# Editing a minibinder against Elongator complex protein 2

A valine on a β-strand of the target draws side chains from three different strands of the starting binder. The target is Elongator complex protein 2 from Anisakis simplex, possibly a single domain of it, and the binder is a 77-residue minibinder.

Target sequence: MKASSKTDGVHSRIIWTCSWSSDDRYFATGARDKKVALWSVAANDNEEKSTHVQIALQSKRSESVTAIAFCPCLLNQSYVLAIGLENGQIELVAWNPSIGTATDLSLLASLDGCRAHSQTIARLRFRPKPGKWMSVCESEKSTNENIYELASVANDNAVKVHRIHLLN

Starting design: GEEDYIEYALLDANGNELQPRKRQPYDPNDKVVTFVAQLPEDYDLSNDSDYVAVELKRYDGKSKEEEEEYIFVFIDN

A model of the two together, with the target as the first chain:
């Protein structure tokens, strides 16, 4: 079952980008209406393989959303997403659907200016696992869950790889 | 101090370097470290056939030994 009938009306513009969580429980959509929508696939646990898609969150961003990626790893039970914007900014956000529907995306990091791009973000990719660089040294937590590497490509013809150390 | 460094390259679908490899030192204590490469001028990101991957190799600054290697691929499939 596809989710097409439930996605109508959430975005006022054509959906530009989407990404699935690695556990297949959620997907994210982004559009020129400056919204990120998170969708729950509620039928994963019923006795039949029918699927129902329900809106789990709508979050307004500062600009049109041109790229989205789910991180394959959780951060303290939260999903982590990268959001690429039309002005070249990149946001890293956390989302915990277990805390309830009133909780918006929590900003973890924002890349802008010289750390980001000067034009539209076209593509985003997380490294499959958190990095092992010096972020696992003694000044870090004993777990390696807080270091992420994100590659971005934009219409400014730049390819950037960002190593981001998220604080707990 | 400790000057670990990164070597990086942009690769096409056949693994050819799209530009000469670059080396960049980095401070492992920085919370955000960014490495930058430039796509060729004739690449069109709206064109799904224009493949690019980024290969990174991280080296220990003291031993000069390669510690990690990974590749980001920007084609959806």
């Amino acid at each position: 079952m596809k989710a097409s009938s439930k996605t109508d009306g959430v975005h006022s513009r054509i959906i530009w980008t989407c990404s699935w969580s690695s556990d297949d429980r959620y997907f994210a959509t982004g559009a020129r209406d400056k919204k990120v929508a998170l969708w729950s696939v509620a039928a994963n646990d019923n006795e039949e393989k029918s699927t129902h898609v329900q809106i789990a969150l709508q979050s307004k961003r500062s600009e049109s959303v041109t790229a989205i990626a789910f991180c394959p790893c959780l951060l303290n039970q939260s999903y982590v997403l990268a959001i690429g914007l039309e002005n070249g900014q990149i946001e890293l956000v956390a989302w915990n659907p277990s805390i309830g529907t009133a909780t918006d995306l929590s900003l973890l990091a924002s890349l802008d200016g010289c750390r980001a791009h000067s034009q539209t973000i076209a593509r985003l990719r997380f490294r499959p696992k958190p990095g092992k660089w010096m972020s696992v040294c003694e000044s870090e937590k004993s777990t390696n869950e807080n270091i992420y590497e994100l590659a971005s490509v934009a219409n400014d013809n730049a390819v950037k790889v960002h190593r981001i150390h998220l604080l707990n | 101090g400790e000057e670990d460094y990164i070597e990086y390259a942009l690769l096409d679908a056949n693994g050819n370097e799209l530009q000469p490899r670059k080396r960049q030192p980095y401070d492992p204590n920085d919370k955000v470290v960014t490495f930058v490469a430039q796509l060729p001028e004739d690449y069109d990101l709206s064109n799904d056939s224009d493949y690019v991957a980024v290969e990174l190799k991280r080296y220990d600054g003291k031993s000069k030994e390669e510690e990690e290697e990974y590749i980001f691929v920007f084609i959806d499939n």

Residues numbered above 100 belong to the target, and all others to the binder. The valine is Val161. Binder strand 3 pairs with its strand, backbone to backbone, while strand 5 lies across the target's Arg123 to Arg127 and Glu149 to Val153.

All structures and binding outcomes here are computed, with no experiment behind them. Each trial edits the incumbent, the best design so far, and is compared with it.

## Trial 1: K31N, Q38V, F72K

Loop residue Lys31 pairs with the His165 backbone and touches Leu167, while strand 3's Gln38 hydrogen-bonds to the Asp156 and Asn157 backbones. Phe72, on strand 5, lies among Arg125, Phe126, Arg127, Glu149, Ala151 and Val161.

Predicted binding is reduced, and the starting design stays. No reliable pose emerges. A lysine may be unwelcome between two target arginines, but any of the edits could be responsible.

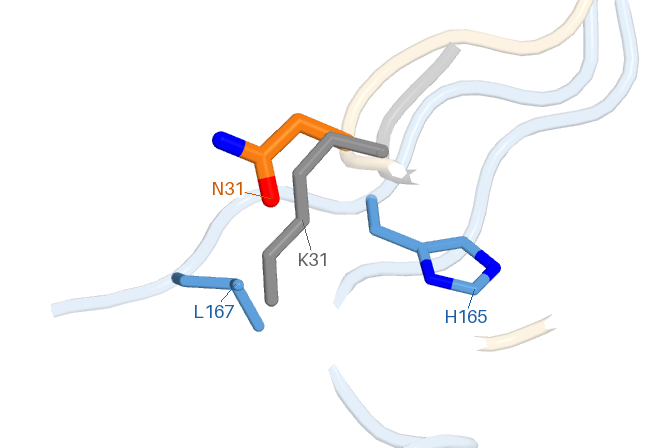
K31N near His165 and Leu167, with the old side chain gray, the new one orange and target residues blue. Only one of the repeated predictions is pictured each time, with dashes for its possible hydrogen bonds; some don't hold up in repeat predictions, and the text doesn't count them.

## Trial 2: E68D, F72Y

On strand 5, Glu68 forms a salt bridge with Arg127 and contacts Lys132 and Trp133. Phe72, from its broad patch around Ala151, gains a hydroxyl.

Predicted binding is essentially unchanged, so the incumbent remains. Asp68 finds no lasting partner, and Tyr72 only grazes Pro128. New backbone hydrogen bonds, Tyr43 to Asn157 and Tyr70 to Arg127, may offset the losses.

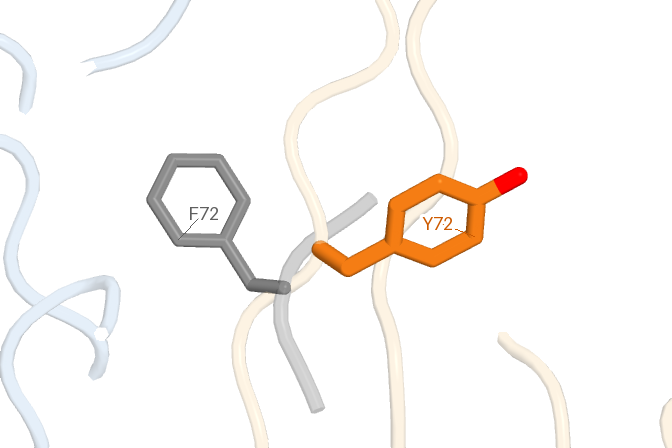
F72Y, with the old binder laid onto the new pose and no target residue close enough to draw.

## Trial 3: V32L, E68D

Val32, on strand 3, packs against Leu111, Arg115 and Ile164. Glu68, which reaches Arg127, Lys132 and Trp133, is again shortened.

Predicted binding is greatly improved, and both edits enter the incumbent. Leu32 retains Leu111 and Arg115, and Asp68 keeps only the Arg127 salt bridge. Ile6, Phe35 and Arg58 all leave Trp133. Leucine's longer reach may suit its patch, but the contacts mostly shrink and do not explain the gain.

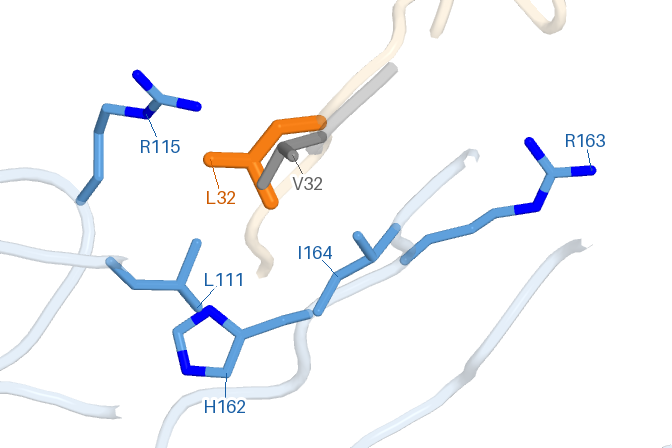
V32L beside Leu111, Arg115 and Ile164.

## Trial 4: V36E, R58Y, F72Y

Val36, on strand 3, rests on Lys160, and strand 4's Arg58 now has no persistent contact. Phe72 fills its usual patch, also touching Leu150.

The variant is a poorer predicted binder and is set aside. Glu36 makes a salt bridge with Lys160, and Tyr58 reaches Trp133, Glu149 and Arg163. However, Tyr72 merely brushes Arg125 and Pro128, and the Asp68 salt bridge disappears. The hydroxyl again seems to displace the ring, perhaps without enough compensation this time.

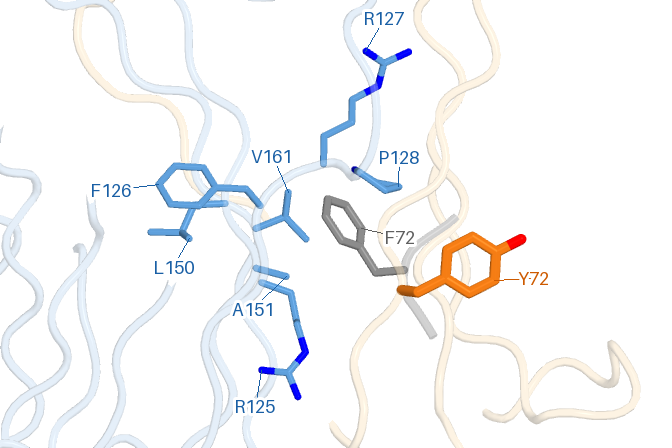
F72Y with Arg125, Phe126, Arg127, Pro128, Ala151 and Val161.

## Trial 5: Y26I, V36M

Loop residue Tyr26 only skims Arg163, and Val36 packs on Lys160.

Predicted binding is sharply reduced, and neither edit is kept. Ile26 stays peripheral, while Met36 adds Ala158 to the Lys160 contact, so the contacts give no clear cause. Losing a β-branched valine could make the pairing strand less stable.

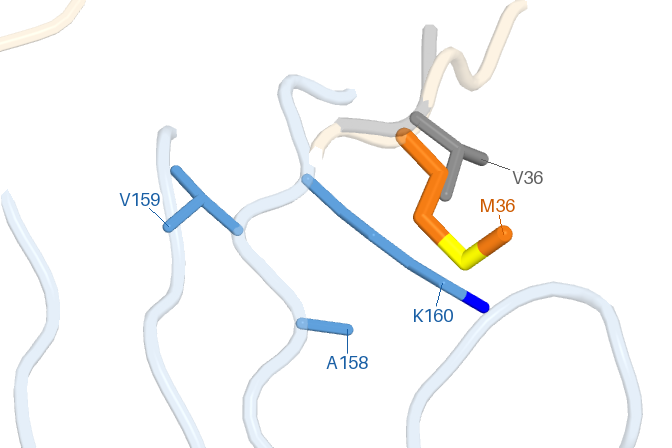
V36M beside Ala158, Val159 and Lys160.

## Trial 6: V33T, F35Y, R58F

On strand 3, Val33 pairs with the Arg163 backbone, and Phe35 both pairs with and packs on Val161. Arg58 has no steady partner.

Together these edits are predicted to be very harmful, and they are dropped. Thr33 and Tyr35 preserve the old contacts, and Phe58 gains none. A hydroxyl near the nonpolar Val161 might be costly to bury, though the contacts reveal no defect.

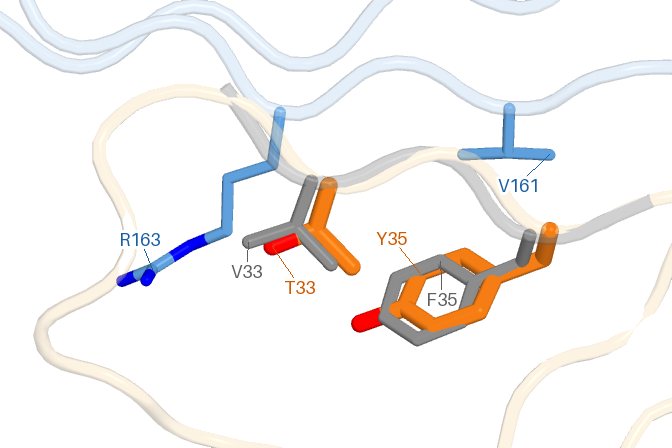
F35Y and V33T opposite Val161 and Arg163.

## Trial 7: P28V, A37V

Loop residue Pro28 lightly touches Arg163 and His165. Ala37, on strand 3, pairs with the Val159 backbone.

The result is a much poorer predicted binder, leaving the incumbent in place. Val37 keeps the pairing and Val28 grazes Arg163, but Gln38 loses its hydrogen bond to Asp156. Extra bulk at 37 or a looser loop without proline could be the cause.

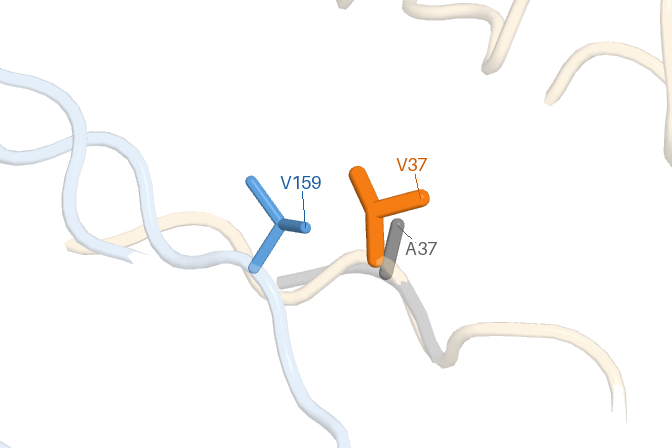
A37V opposite Val159.

## Trial 8: A37K, L39I, F74W

Ala37 pairs with Val159. Leu39, in the next loop, pairs with Asn157 and packs on it and Val159. Strand 5's Phe74 covers Arg123, Arg125, Ala151 and Val153.

Predicted binding is heavily reduced, and the variant is discarded. It has no dependable pose. Lysine and tryptophan both add bulk where the binder sits close to the target, so crowding is plausible.

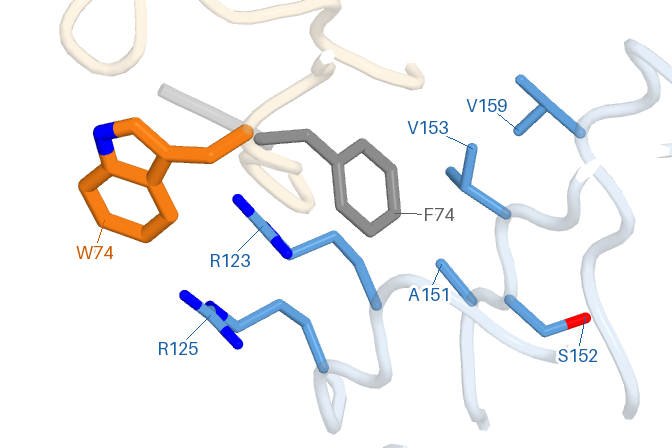
F74W among Arg123, Arg125, Ala151 and Val153.

## Trial 9: F35L, L45V, R58Y

Phe35 sits on Val161. Loop residue Leu45 packs on Val153 and hydrogen-bonds through its backbone to Arg123. Arg58 still lacks a stable contact.

This is a better predicted binder, and it becomes the incumbent with all three edits. Leu35 and Val45 preserve their predecessors' contacts, and Val45 adds Ala154. Tyr58 takes over packing and hydrogen bonding with Glu149 from Tyr70, which now touches Pro128. Smaller hydrophobic side chains may seat the binder more snugly. No edit is isolated, and R58Y also appeared in the unfavorable trial 4.

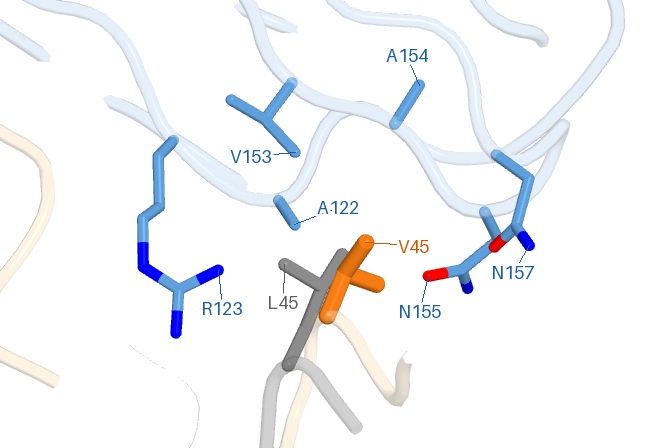
L45V near Arg123, Val153 and Ala154.

## Trial 10: T34K, E41L, Y70D

Thr34, on strand 3, packs on Lys160 and His162 and hydrogen-bonds to the histidine. Loop residue Glu41 grazes Asn157, and strand 5's Tyr70 rests on Arg127 and Pro128.

The combination is predicted to be strongly harmful and is not carried forward. The binder finds no convincing placement. Lys34 would bring positive charge near Lys160, and Asp70 removes an aromatic surface; either could matter.

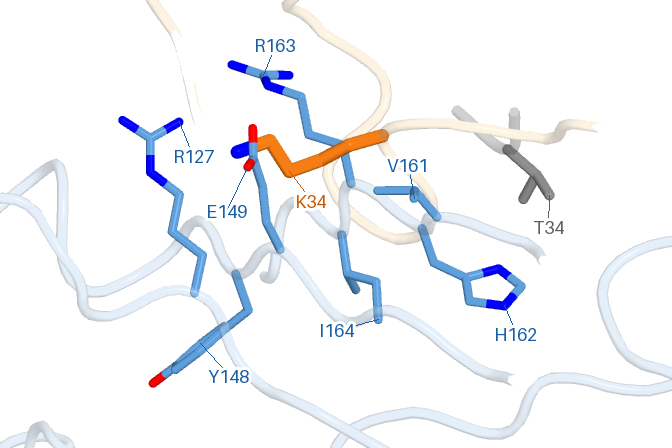
T34K, with the variant laid onto the earlier design's pose, near Val161, His162 and Arg163.

## Trial 11: V33Y, Q38W, L39T

Val33 pairs with Arg163. Gln38 hydrogen-bonds to the Asn157 backbone and touches Ala158, while Leu39 holds Asn157 and Val159.

Predicted binding is much reduced, and the incumbent stands. Tyr33 adds packing on Arg163, but Trp38 and Thr39 make only glancing contact, and Val45 loses its bond to Arg123. This end of the strand pairing appears to come loose.

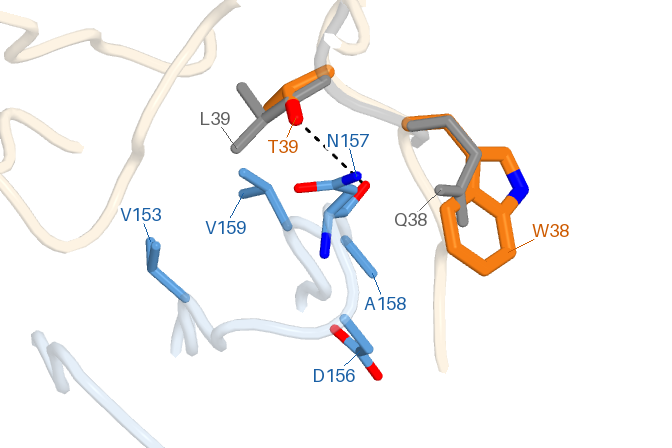
Q38W and L39T beside Asn157, Ala158 and Val159.

## Trial 12: T34W, V45N, S46Y

Thr34 contacts Lys160 and His162. In the loop, Val45 contacts Arg123, Val153 and Ala154, and Ser46 just brushes Arg123.

A far poorer predicted binder results, and it is rejected. Its pose is too uncertain to read. Tryptophan may be too large for threonine's place, and polar asparagine may suit Val153 badly.

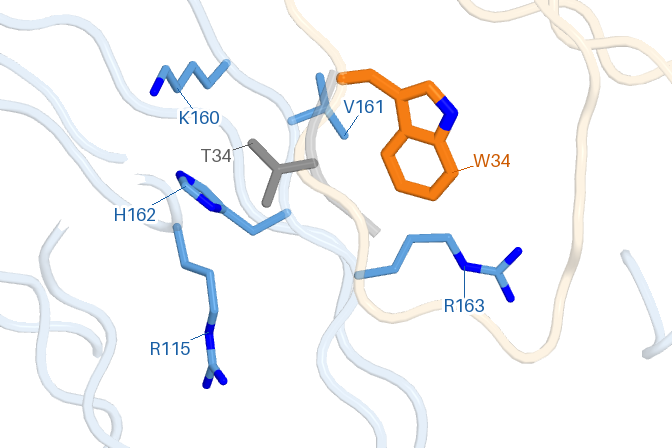
T34W among Arg115, Lys160, His162 and Arg163.

## Trial 13: V36I, Y70W

Val36 lies on Lys160, and Tyr70 on Arg127 and Pro128. Both grow larger.

The pair is predicted to be very harmful and is left behind. Ile36 keeps its contact, but Trp70 scarcely reaches Arg127. Strand 4's Val54 and Leu56 lose Val159 and Val161, respectively, suggesting that the bigger ring may lift the sheet off the target.

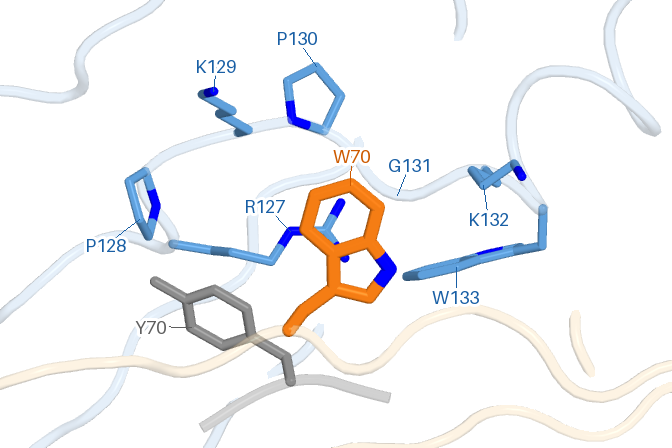
Y70W beside Arg127, Pro128 and the stretch leading to Trp133.

## Trial 14: L32N, Y43I

Leu32 packs on Leu111 and Arg115, while loop residue Tyr43 has only slight contact with Asn157.

Predicted binding is reduced, so the incumbent is retained. Asn32 turns to His165, packing on it and hydrogen-bonding to its backbone, while Ile43 remains marginal. The Pro28 bond to Arg163 and the Tyr58 bond to Glu149 vanish. New polar contacts probably fail to repay these losses and the hydrophobic packing on Leu111.

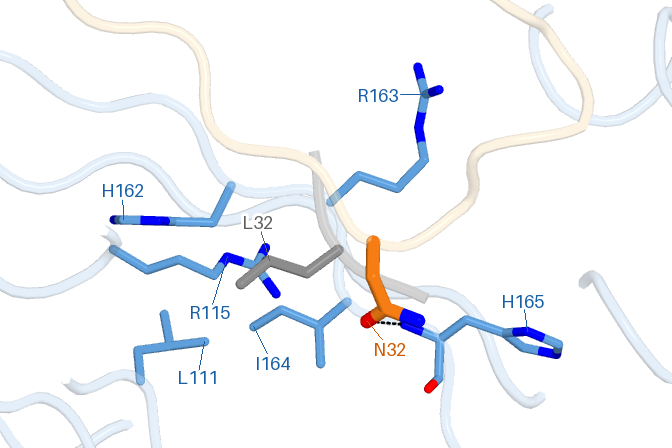
L32N with Leu111, Arg115 and His165.

## Trial 15: F72R, V73S

Phe72 spans the patch from Arg125 to Val161, and its strand neighbor Val73 grazes Arg125.

The variant is a much poorer predicted binder and goes no further. Neither new residue holds a contact, and Tyr70 leaves Arg127. As with lysine in trial 1, positive charge probably suits this arginine-flanked patch poorly, while serine may weaken the strand.

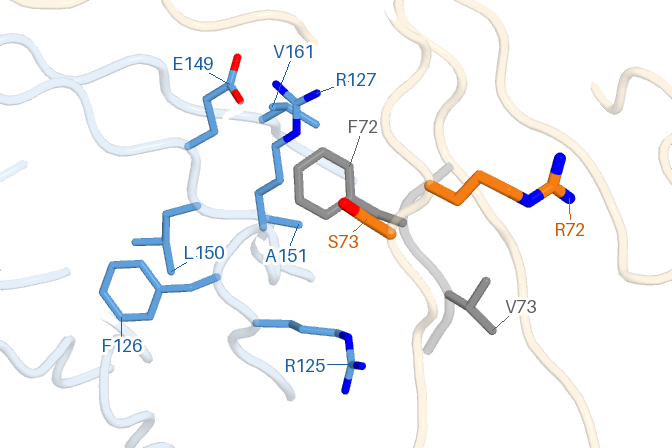
F72R and V73S with Arg125, Arg127, Glu149, Ala151 and Val161.

## Trial 16: L10I, L35F

Leu10, on strand 1, packs on Val159. Leu35, on Val161, reverts to phenylalanine.

Predicted binding is greatly reduced, and both leucines stay. Ile10 barely reaches Val159, whereas Phe35 keeps the Val161 contacts. The Pro28 backbone bond shifts from Arg163 to His165. Isoleucine's shorter reach or the larger ring could disturb the fit, but their effects cannot be separated.

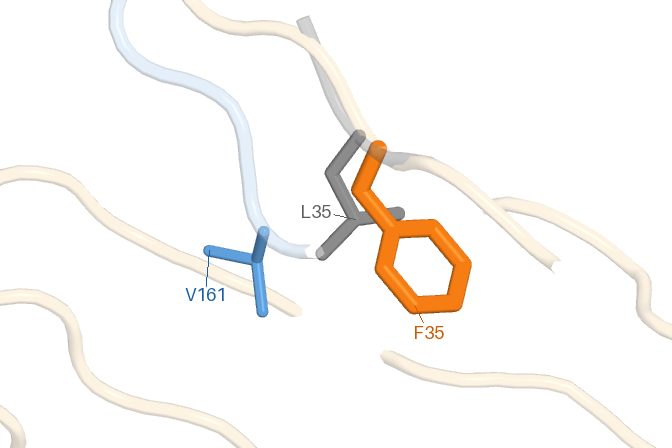
L35F against Val161.

## Trial 17: L39I, L56V, F72Q

Leu39 holds Asn157 and Val159. Leu56, on strand 4, packs on Val161, as does Phe72 within its wider patch.

These edits are predicted to be severely harmful, and none is adopted. The binder shifts position. Ile39 keeps its contacts, but Val56 loses Val161 and Gln72 only skims Arg125, while Leu10 and Val45 slip off Val159 and Val153. Thinning the hydrophobic cover over Val161 is a likely cause.

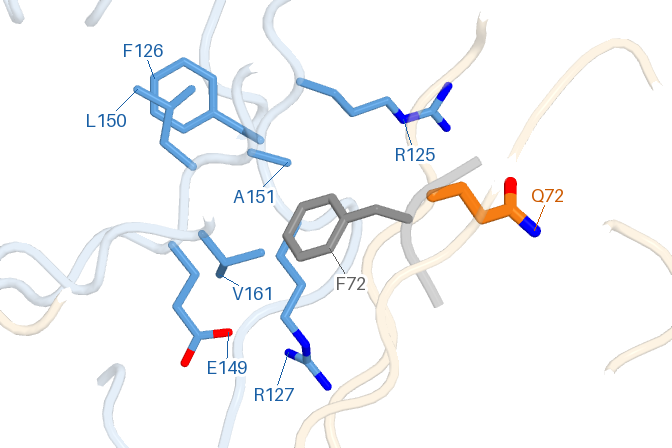
F72Q with Arg125, Phe126, Arg127, Ala151 and Val161.

## The final design

The best design comes from trial 9 and carries V32L, F35L, L45V, R58Y and E68D. Its predicted binding is greatly improved over the start, and its interface is modelled with confidence.

Final sequence: GEEDYIEYALLDANGNELQPRKRQPYDPNDKLVTLVAQLPEDYDVSNDSDYVAVELKYYDGKSKEEEDEYIFVFIDN

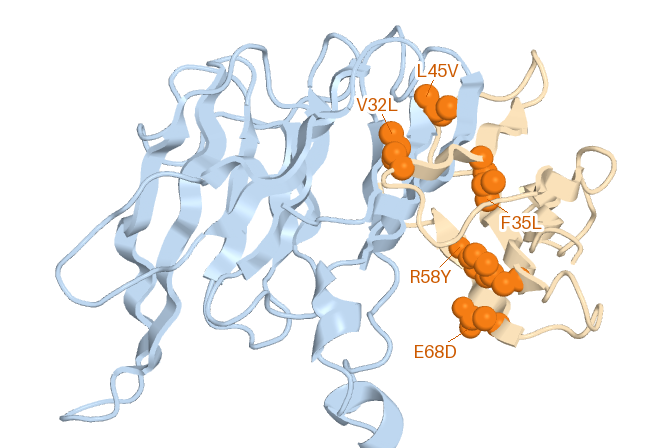
The final complex, with the target pale blue, the binder pale orange and side chains that differ from the start as orange spheres.

## What this target wants

The predictions favor an unbroken backbone pairing of binder residues 31, 33, 35, 37 and 39 with the target's His165, Arg163, Val161, Val159 and Asn157. Along it, they favor leucine at 32 for Leu111, a compact hydrogen-bonding threonine at 34 for His162, valine at 36, alanine at 37 and glutamine at 38.

Around Val159 and Val161, they favor aliphatic side chains from Leu10, Leu35, Leu39, Val54 and Leu56, with Val45 on Val153. Phe72 and Phe74 cover the patch around Ala151, bordered by Tyr70 on Arg127 and Pro128, Tyr58 bonded to Glu149, and acidic Asp68 facing Arg127.

The predictions argue against charged or polar replacements at 72, where even tyrosine leaves the patch, although one such variant holds level. They also disfavor variants with tryptophan at 34, 38, 70 or 74, lysine at 34 or 37, or polar residues at 32, 39 or 45. Because every trial combines edits, these preferences are inferences, and added contacts alone do not ensure better predicted binding.